# Shaping a nanobody against the enamine deaminase RidA

Target, RidA from Pseudomonadota: MRNIMIKRVLIPDILQPVSHYCHAVEANGIIWVSGLVGMNFDGTIPESTKDQFDIAMRDLNTCIEAAGGSSKDVVKVRVFLTNIDDRAIINPKRIEYFGDHKPASTLLEISALVDPRMKVEIEAEAVITK

Starting nanobody (VHH): QVQLVESGGGLVQAGGSLRLSCAASGSISTILNSGWYRQAPGKQRELVATIIDDGDINYADSVKGRFTISRDNAKNTVYLQMNSLKPEDTAVYYCRHIVEDNGRLPIYWGQGTQVTVSS

The site is made of RidA loops: one stretch from Leu10 to His20, another from Met39 to Gly43, and a third from Val114 to Met118. The nanobody's CDR1 and CDR2 meet the first, while CDR3 reaches all three. Its framework also takes part, with Tyr37, Arg45 and Trp109 gathered around the target's Phe41. Residues are numbered sequentially along each chain, not by an antibody scheme.

All structures and outcomes here are computed, coming from a structure prediction model's scoring of the interface, and none has been checked by experiment. Each design is compared with the parent sequence, meaning the best one so far.

## 1. I98Q

Ile98, in CDR3, lies against the target's Gln16 and Val18. With glutamine in its place, the design ranks far worse and is dropped. The model cannot place it reliably, so the loss of a useful nonpolar contact is only a possible explanation.

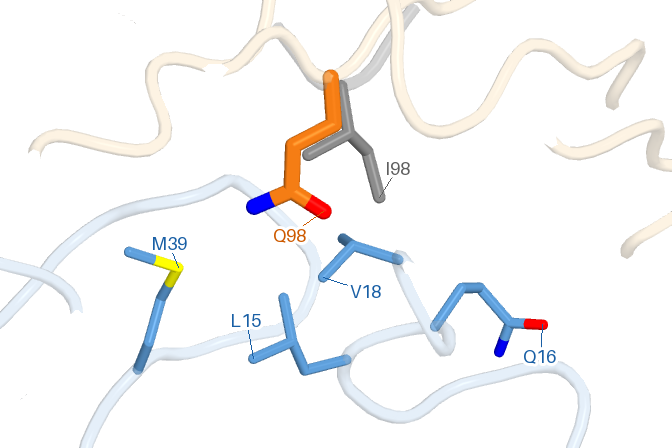
I98Q, with the old side chain in gray, the new one in orange, and target Leu15, Gln16, Val18 and Met39 in blue. In every panel, a dashed line is a polar contact in that particular model; some don't hold up in repeat predictions, and the text doesn't count them.

## 2. R104K

Arg104 of CDR3 rests on target Asp115, Pro116 and Arg117, bringing like charges close together. Lysine leaves the ranking essentially unchanged, and the parent sequence stays. Lys104 still meets target Asp115 and Pro116 but not Arg117, so any relief from repulsion may be offset by lost contact.

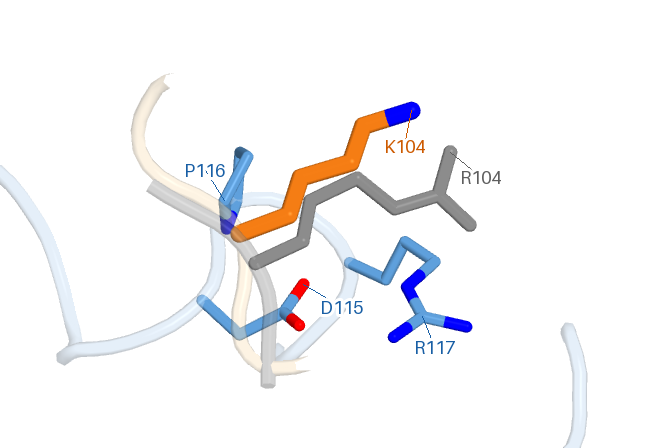
R104K beside target Asp115, Pro116 and Arg117.

## 3. L32H/I52Y

Leu32 in CDR1 touches target Val18, and Ile52 in CDR2 touches target Pro17 and Ser19. Changing them to histidine and tyrosine gives a design far inferior by the score, which is discarded. No dependable complex emerges. Larger, more polar rings may fit this loop poorly, but the blame cannot be divided between them.

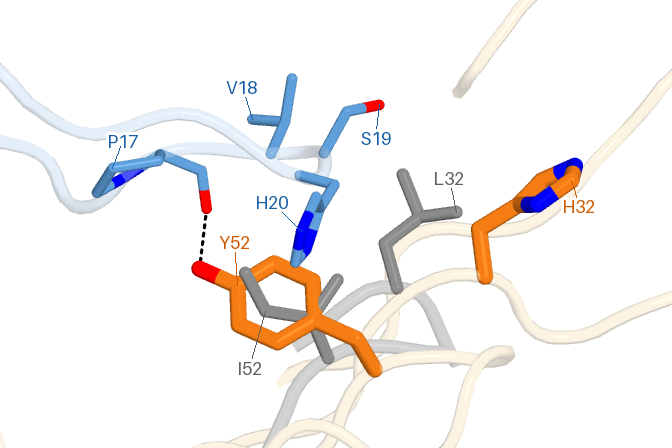
L32H/I52Y with target Pro17, Val18, Ser19 and His20.

## 4. I52F

Here the binder's Ile52 alone changes, presenting phenylalanine to target Pro17 and Ser19. The result ranks far worse, so isoleucine remains. The predicted arrangement is too uncertain to read. Since phenylalanine is also hydrophobic, size or shape is the likelier problem.

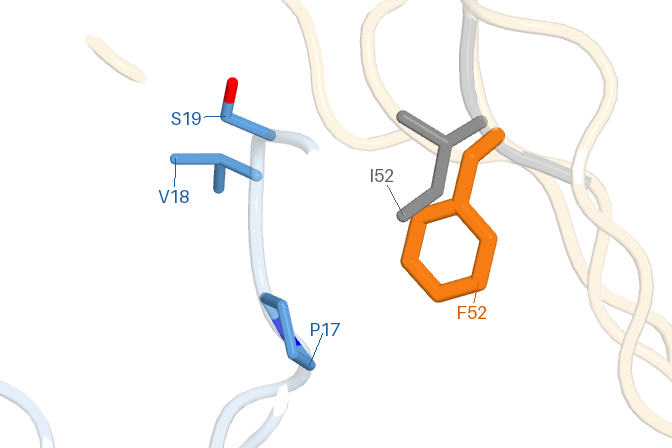
I52F next to target Pro17, Val18 and Ser19.

## 5. R104Y

Tyrosine replaces the binder's Arg104, which lies along target Asp115, Pro116 and Arg117. This design is superior by the score and becomes the parent sequence. Tyr104 keeps the same partners, and the benefit plausibly comes from a neutral ring that can meet Arg117 without repelling it. Elsewhere, binder Asp54, Ile107 and Trp109 gain contact with target His20, Met39 and Asp42, respectively.

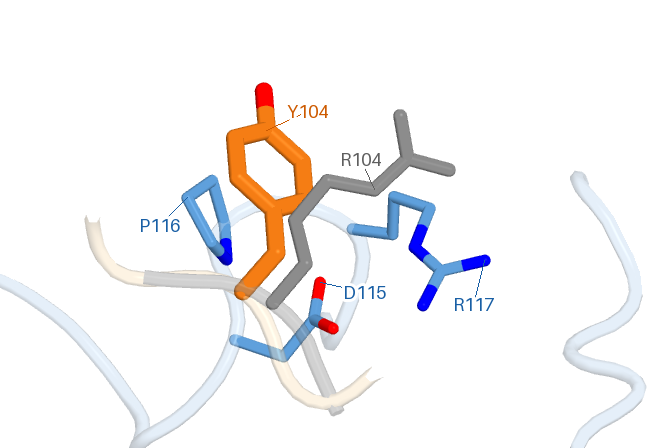
R104Y alongside target Asp115, Pro116 and Arg117.

## 6. D56E/I98K

Asp56 in CDR2 touches and hydrogen-bonds to target His20, while the binder's Ile98 touches target Val18. Glutamate and lysine at these positions rank far worse, and neither is kept. The model finds no trustworthy placement. A charge beside a nonpolar valine could be costly, as could a longer reach to the histidine, but the effects are not separated.

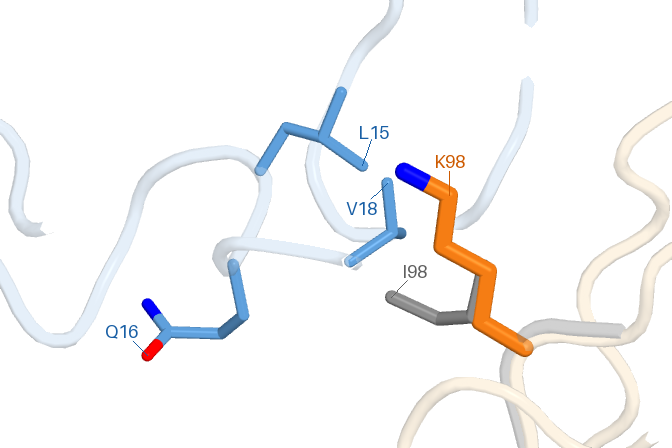
I98K, with the variant laid onto the earlier design's pose, near target Leu15, Gln16 and Val18.

## 7. I98Q

Glutamine replaces the binder's Ile98, the neighbor of target Val18, now with Tyr104 present. The design is inferior by the score and is set aside. Gln98 still reaches Val18, and binder Arg96 gains a hydrogen bond to the backbone of target Phe41. However, binder Ile107 and Trp109 let go of target Met39 and Asp42, which may outweigh that gain.

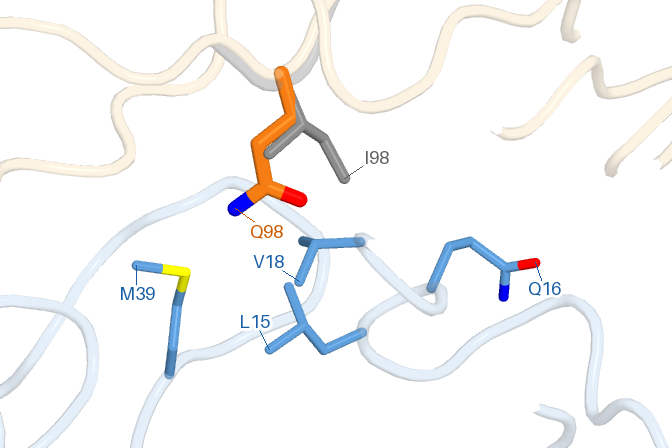
I98Q among target Leu15, Gln16, Val18 and Met39.

## 8. G103V

Gly103 in CDR3 only grazes target Val114, Asp115 and Pro116. Valine here ranks worse, so glycine stays. Val103 contacts target Pro116, but binder Tyr104 loses target Asp115, and binder Asp54 no longer rests against target His20. A branched residue may restrict a loop shape that glycine allows.

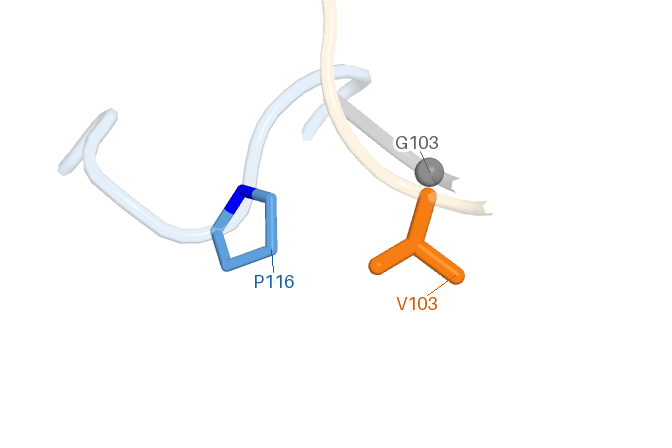
G103V beside target Pro116.

## 9. I98V

The binder's Ile98, in contact with target Val18, is shortened by one carbon to valine. The design is far inferior by the score and goes no further. With no reliable complex to inspect, contacts cannot explain why so small a change costs so much.

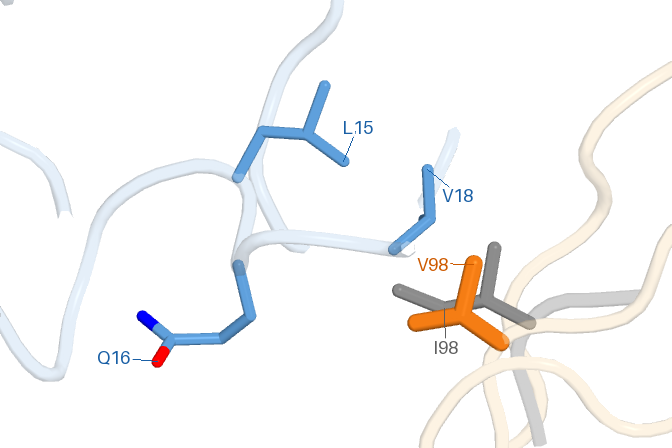
I98V near target Leu15, Gln16 and Val18.

## 10. L32Y/L105I

The binder's Leu32 touches target Val18, while Leu105 in CDR3 touches target Val114 and hydrogen-bonds through its backbone to target Asp115. With tyrosine and isoleucine, the design ranks level with the parent sequence, which is retained.

Tyr32 keeps the Val18 contact. Ile105 preserves the backbone bond and now leans on target Met39, Asp115 and Met118, while binder Asp54 loses its packing against target His20. Both positions seem tolerant, though opposing effects could be cancelling.

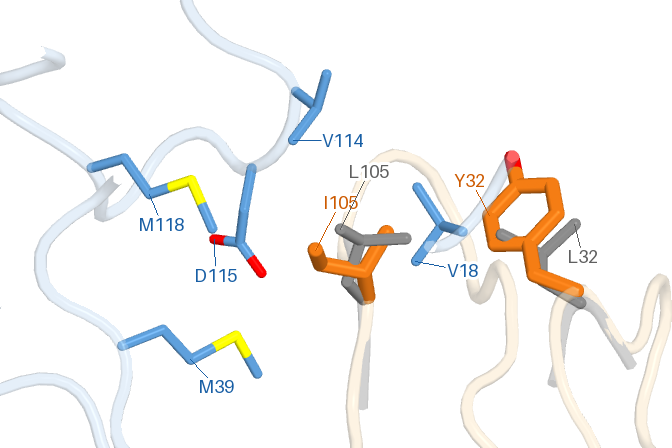
L32Y/L105I with target Val18, Met39, Val114, Asp115 and Met118.

## 11. I107P

Ile107 in CDR3 sits against target Met39, Asp42 and Gly43. Proline ranks far worse and is not adopted. The binder's position becomes uncertain. Proline lacks a backbone NH and constrains the chain, so it may distort the end of CDR3.

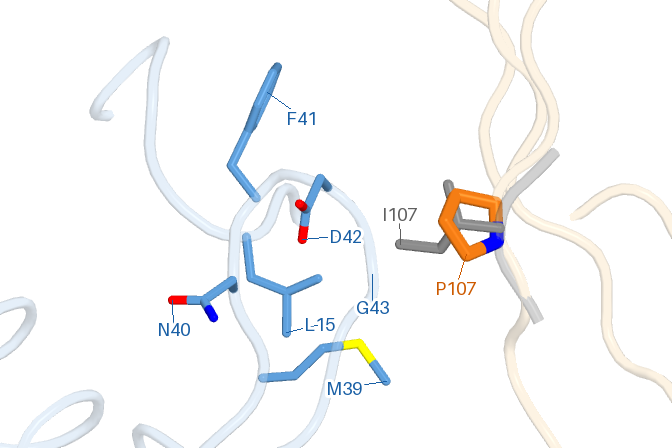
I107P by target Leu15 and the stretch from Met39 to Gly43.

## 12. I52F

Phenylalanine replaces the binder's Ile52 over target Pro17 and Ser19, this time in the sequence carrying Tyr104. By the score it is inferior, and the parent sequence holds. Phe52 retains Pro17 but loses Ser19, and binder Asp56 loses its hydrogen bond to target His20. This suggests that the ring displaces CDR2, in keeping with the earlier aromatic replacements here.

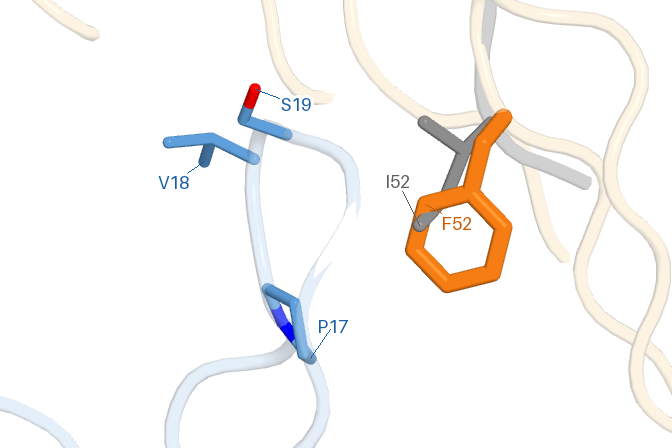
I52F facing target Pro17, Val18 and Ser19.

## 13. I107V

The binder's Ile107, against target Met39, Asp42 and Gly43, is trimmed to valine. This ranks better and is carried forward. Val107 keeps Asp42 and Gly43 but gives up Met39, and binder Asp54 eases away from target His20. Lost contacts do not explain the gain; perhaps a smaller branched residue fits more easily without the backbone constraints of proline.

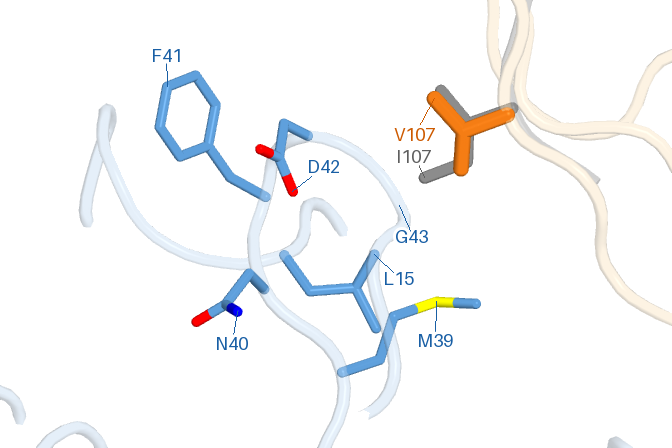
I107V by target Leu15 and the stretch from Met39 to Gly43.

## 14. I98L

The binder's Ile98, still touching target Val18, becomes its isomer leucine. The design ranks far worse, leaving the parent sequence in place. Leu98 also touches Val18, but binder Ile52 loses target Pro17. Different branching may shift how the nanobody sits on this loop. As with valine, hydrophobicity alone appears insufficient.

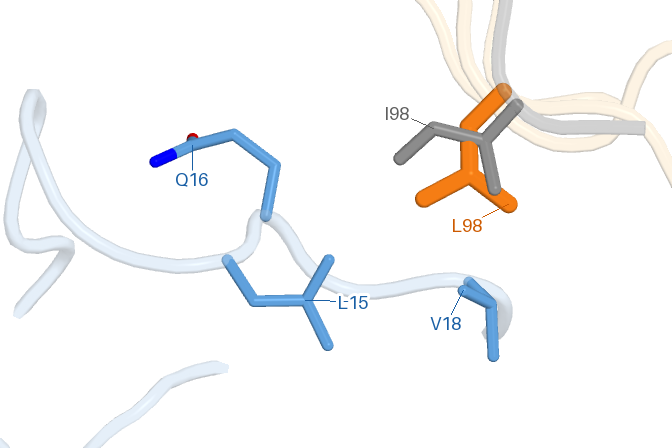
I98L near target Leu15, Gln16 and Val18.

## 15. D54N

Asp54 in CDR2 now makes only glancing contact with target Ser19 and His20. Its neutral counterpart, asparagine, makes no real difference to the ranking and is not retained. Asn54 stays equally peripheral, suggesting that this charge matters little in the current arrangement.

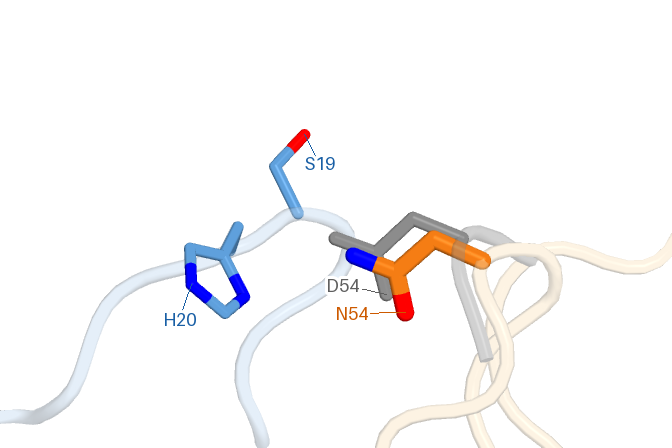
D54N beside target Ser19 and His20.

## 16. E100M/P106D

In CDR3, Glu100 has no consistent target contact and Pro106 just brushes target Arg117. Substituting methionine and aspartate yields a design superior by the score, and it takes over as the parent sequence.

Met100 and Asp106 only skim target Val114 and Arg117, respectively. The clearer changes lie elsewhere: binder Tyr37 hydrogen-bonds to the backbone of target Pro12, binder Ile98 regains target Gln16, and the backbone of binder Leu105 hydrogen-bonds to target Arg117. Removing proline may let CDR3 settle, and an acid near arginine may help, but neither mutation is tested alone.

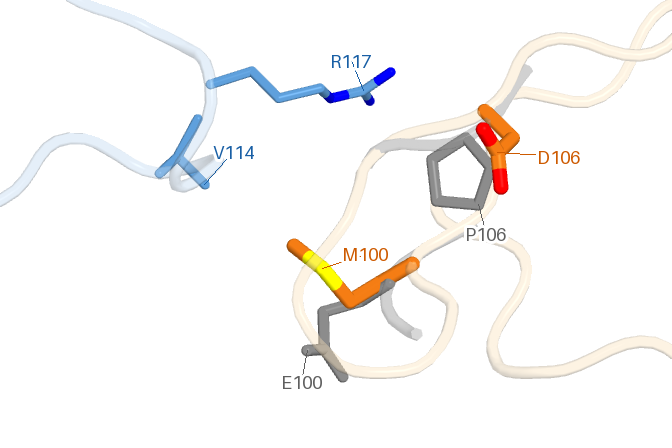
E100M/P106D with target Val114 and Arg117.

## 17. S29G/I98Q

Ser29 in CDR1 has no lasting contact with RidA, while the binder's Ile98 touches target Gln16 and Val18. With glycine and glutamine, the design ranks better, and both mutations are kept.

Gly29 remains off the interface. Gln98 lies against target Leu15 and Gln16 and hydrogen-bonds to the Gln16 backbone. Binder Ile52 picks up target Val18, and binder Arg96 both touches target Phe41 and hydrogen-bonds to its backbone, although binder Tyr37 loses its bond to target Pro12.

I98Q alone lowers the ranking in designs 1 and 7. The intervening CDR3 mutations may now position the amide favorably, or Gly29 may contribute indirectly; this design cannot tell those possibilities apart.

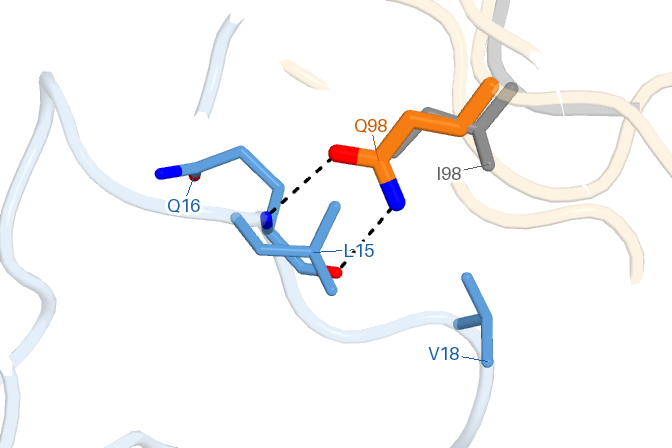
I98Q with target Leu15, Gln16 and Val18.

## What the target wants from a binder

The best design overall is design 17, carrying S29G/I98Q/E100M/R104Y/P106D/I107V. It ranks far better than the start, and its interface is predicted with confidence.

Final sequence: QVQLVESGGGLVQAGGSLRLSCAASGSIGTILNSGWYRQAPGKQRELVATIIDDGDINYADSVKGRFTISRDNAKNTVYLQMNSLKPEDTAVYYCRHQVMDNGYLDVYWGQGTQVTVSS

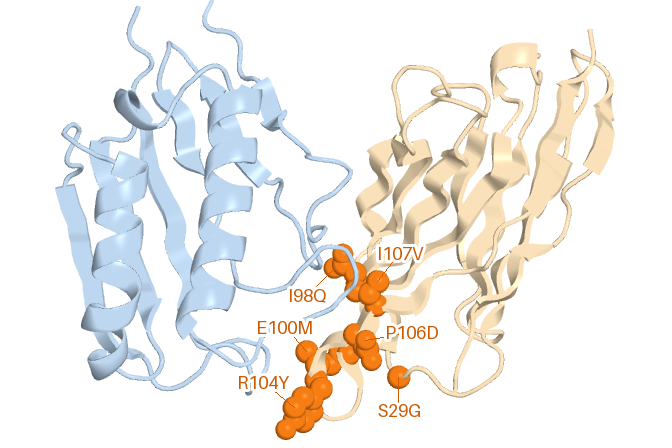
The whole final complex, with the target in pale blue, the binder in pale orange, and side chains that differ from the start as orange spheres.

Along the target's Pro17 to His20, the predictions favor an aliphatic Ile52 on the binder over an aromatic ring. Around it, binder Leu32 covers target Val18, Asn33 hydrogen-bonds to the target's Pro17 backbone, and Asp56 to target His20. Binder Leu47 and Asn58 extend the interface to target Pro12 and Leu10, while binder Tyr37, Arg96 and Trp109 surround target Phe41. These supporting roles rest on modelled contacts, since none of those residues is mutated alone.

In CDR3, the predictions favor glycine at 103, a neutral aromatic at 104 against target Pro116 and Arg117, and a small branched residue at 107 against target Asp42 and Gly43. They also favor Met100 and Asp106 as a pair, with the backbone of binder position 105 hydrogen-bonded to target Asp115 and Arg117.

The changes they disfavor are rings at 52, valine at 103, proline at 107, and even conservative aliphatic swaps at 98. That position appears to depend on its context: isoleucine is preferred in the earlier sequences, and a glutamine bonded to the target backbone comes out ahead only alongside Gly29 and the remodelled CDR3.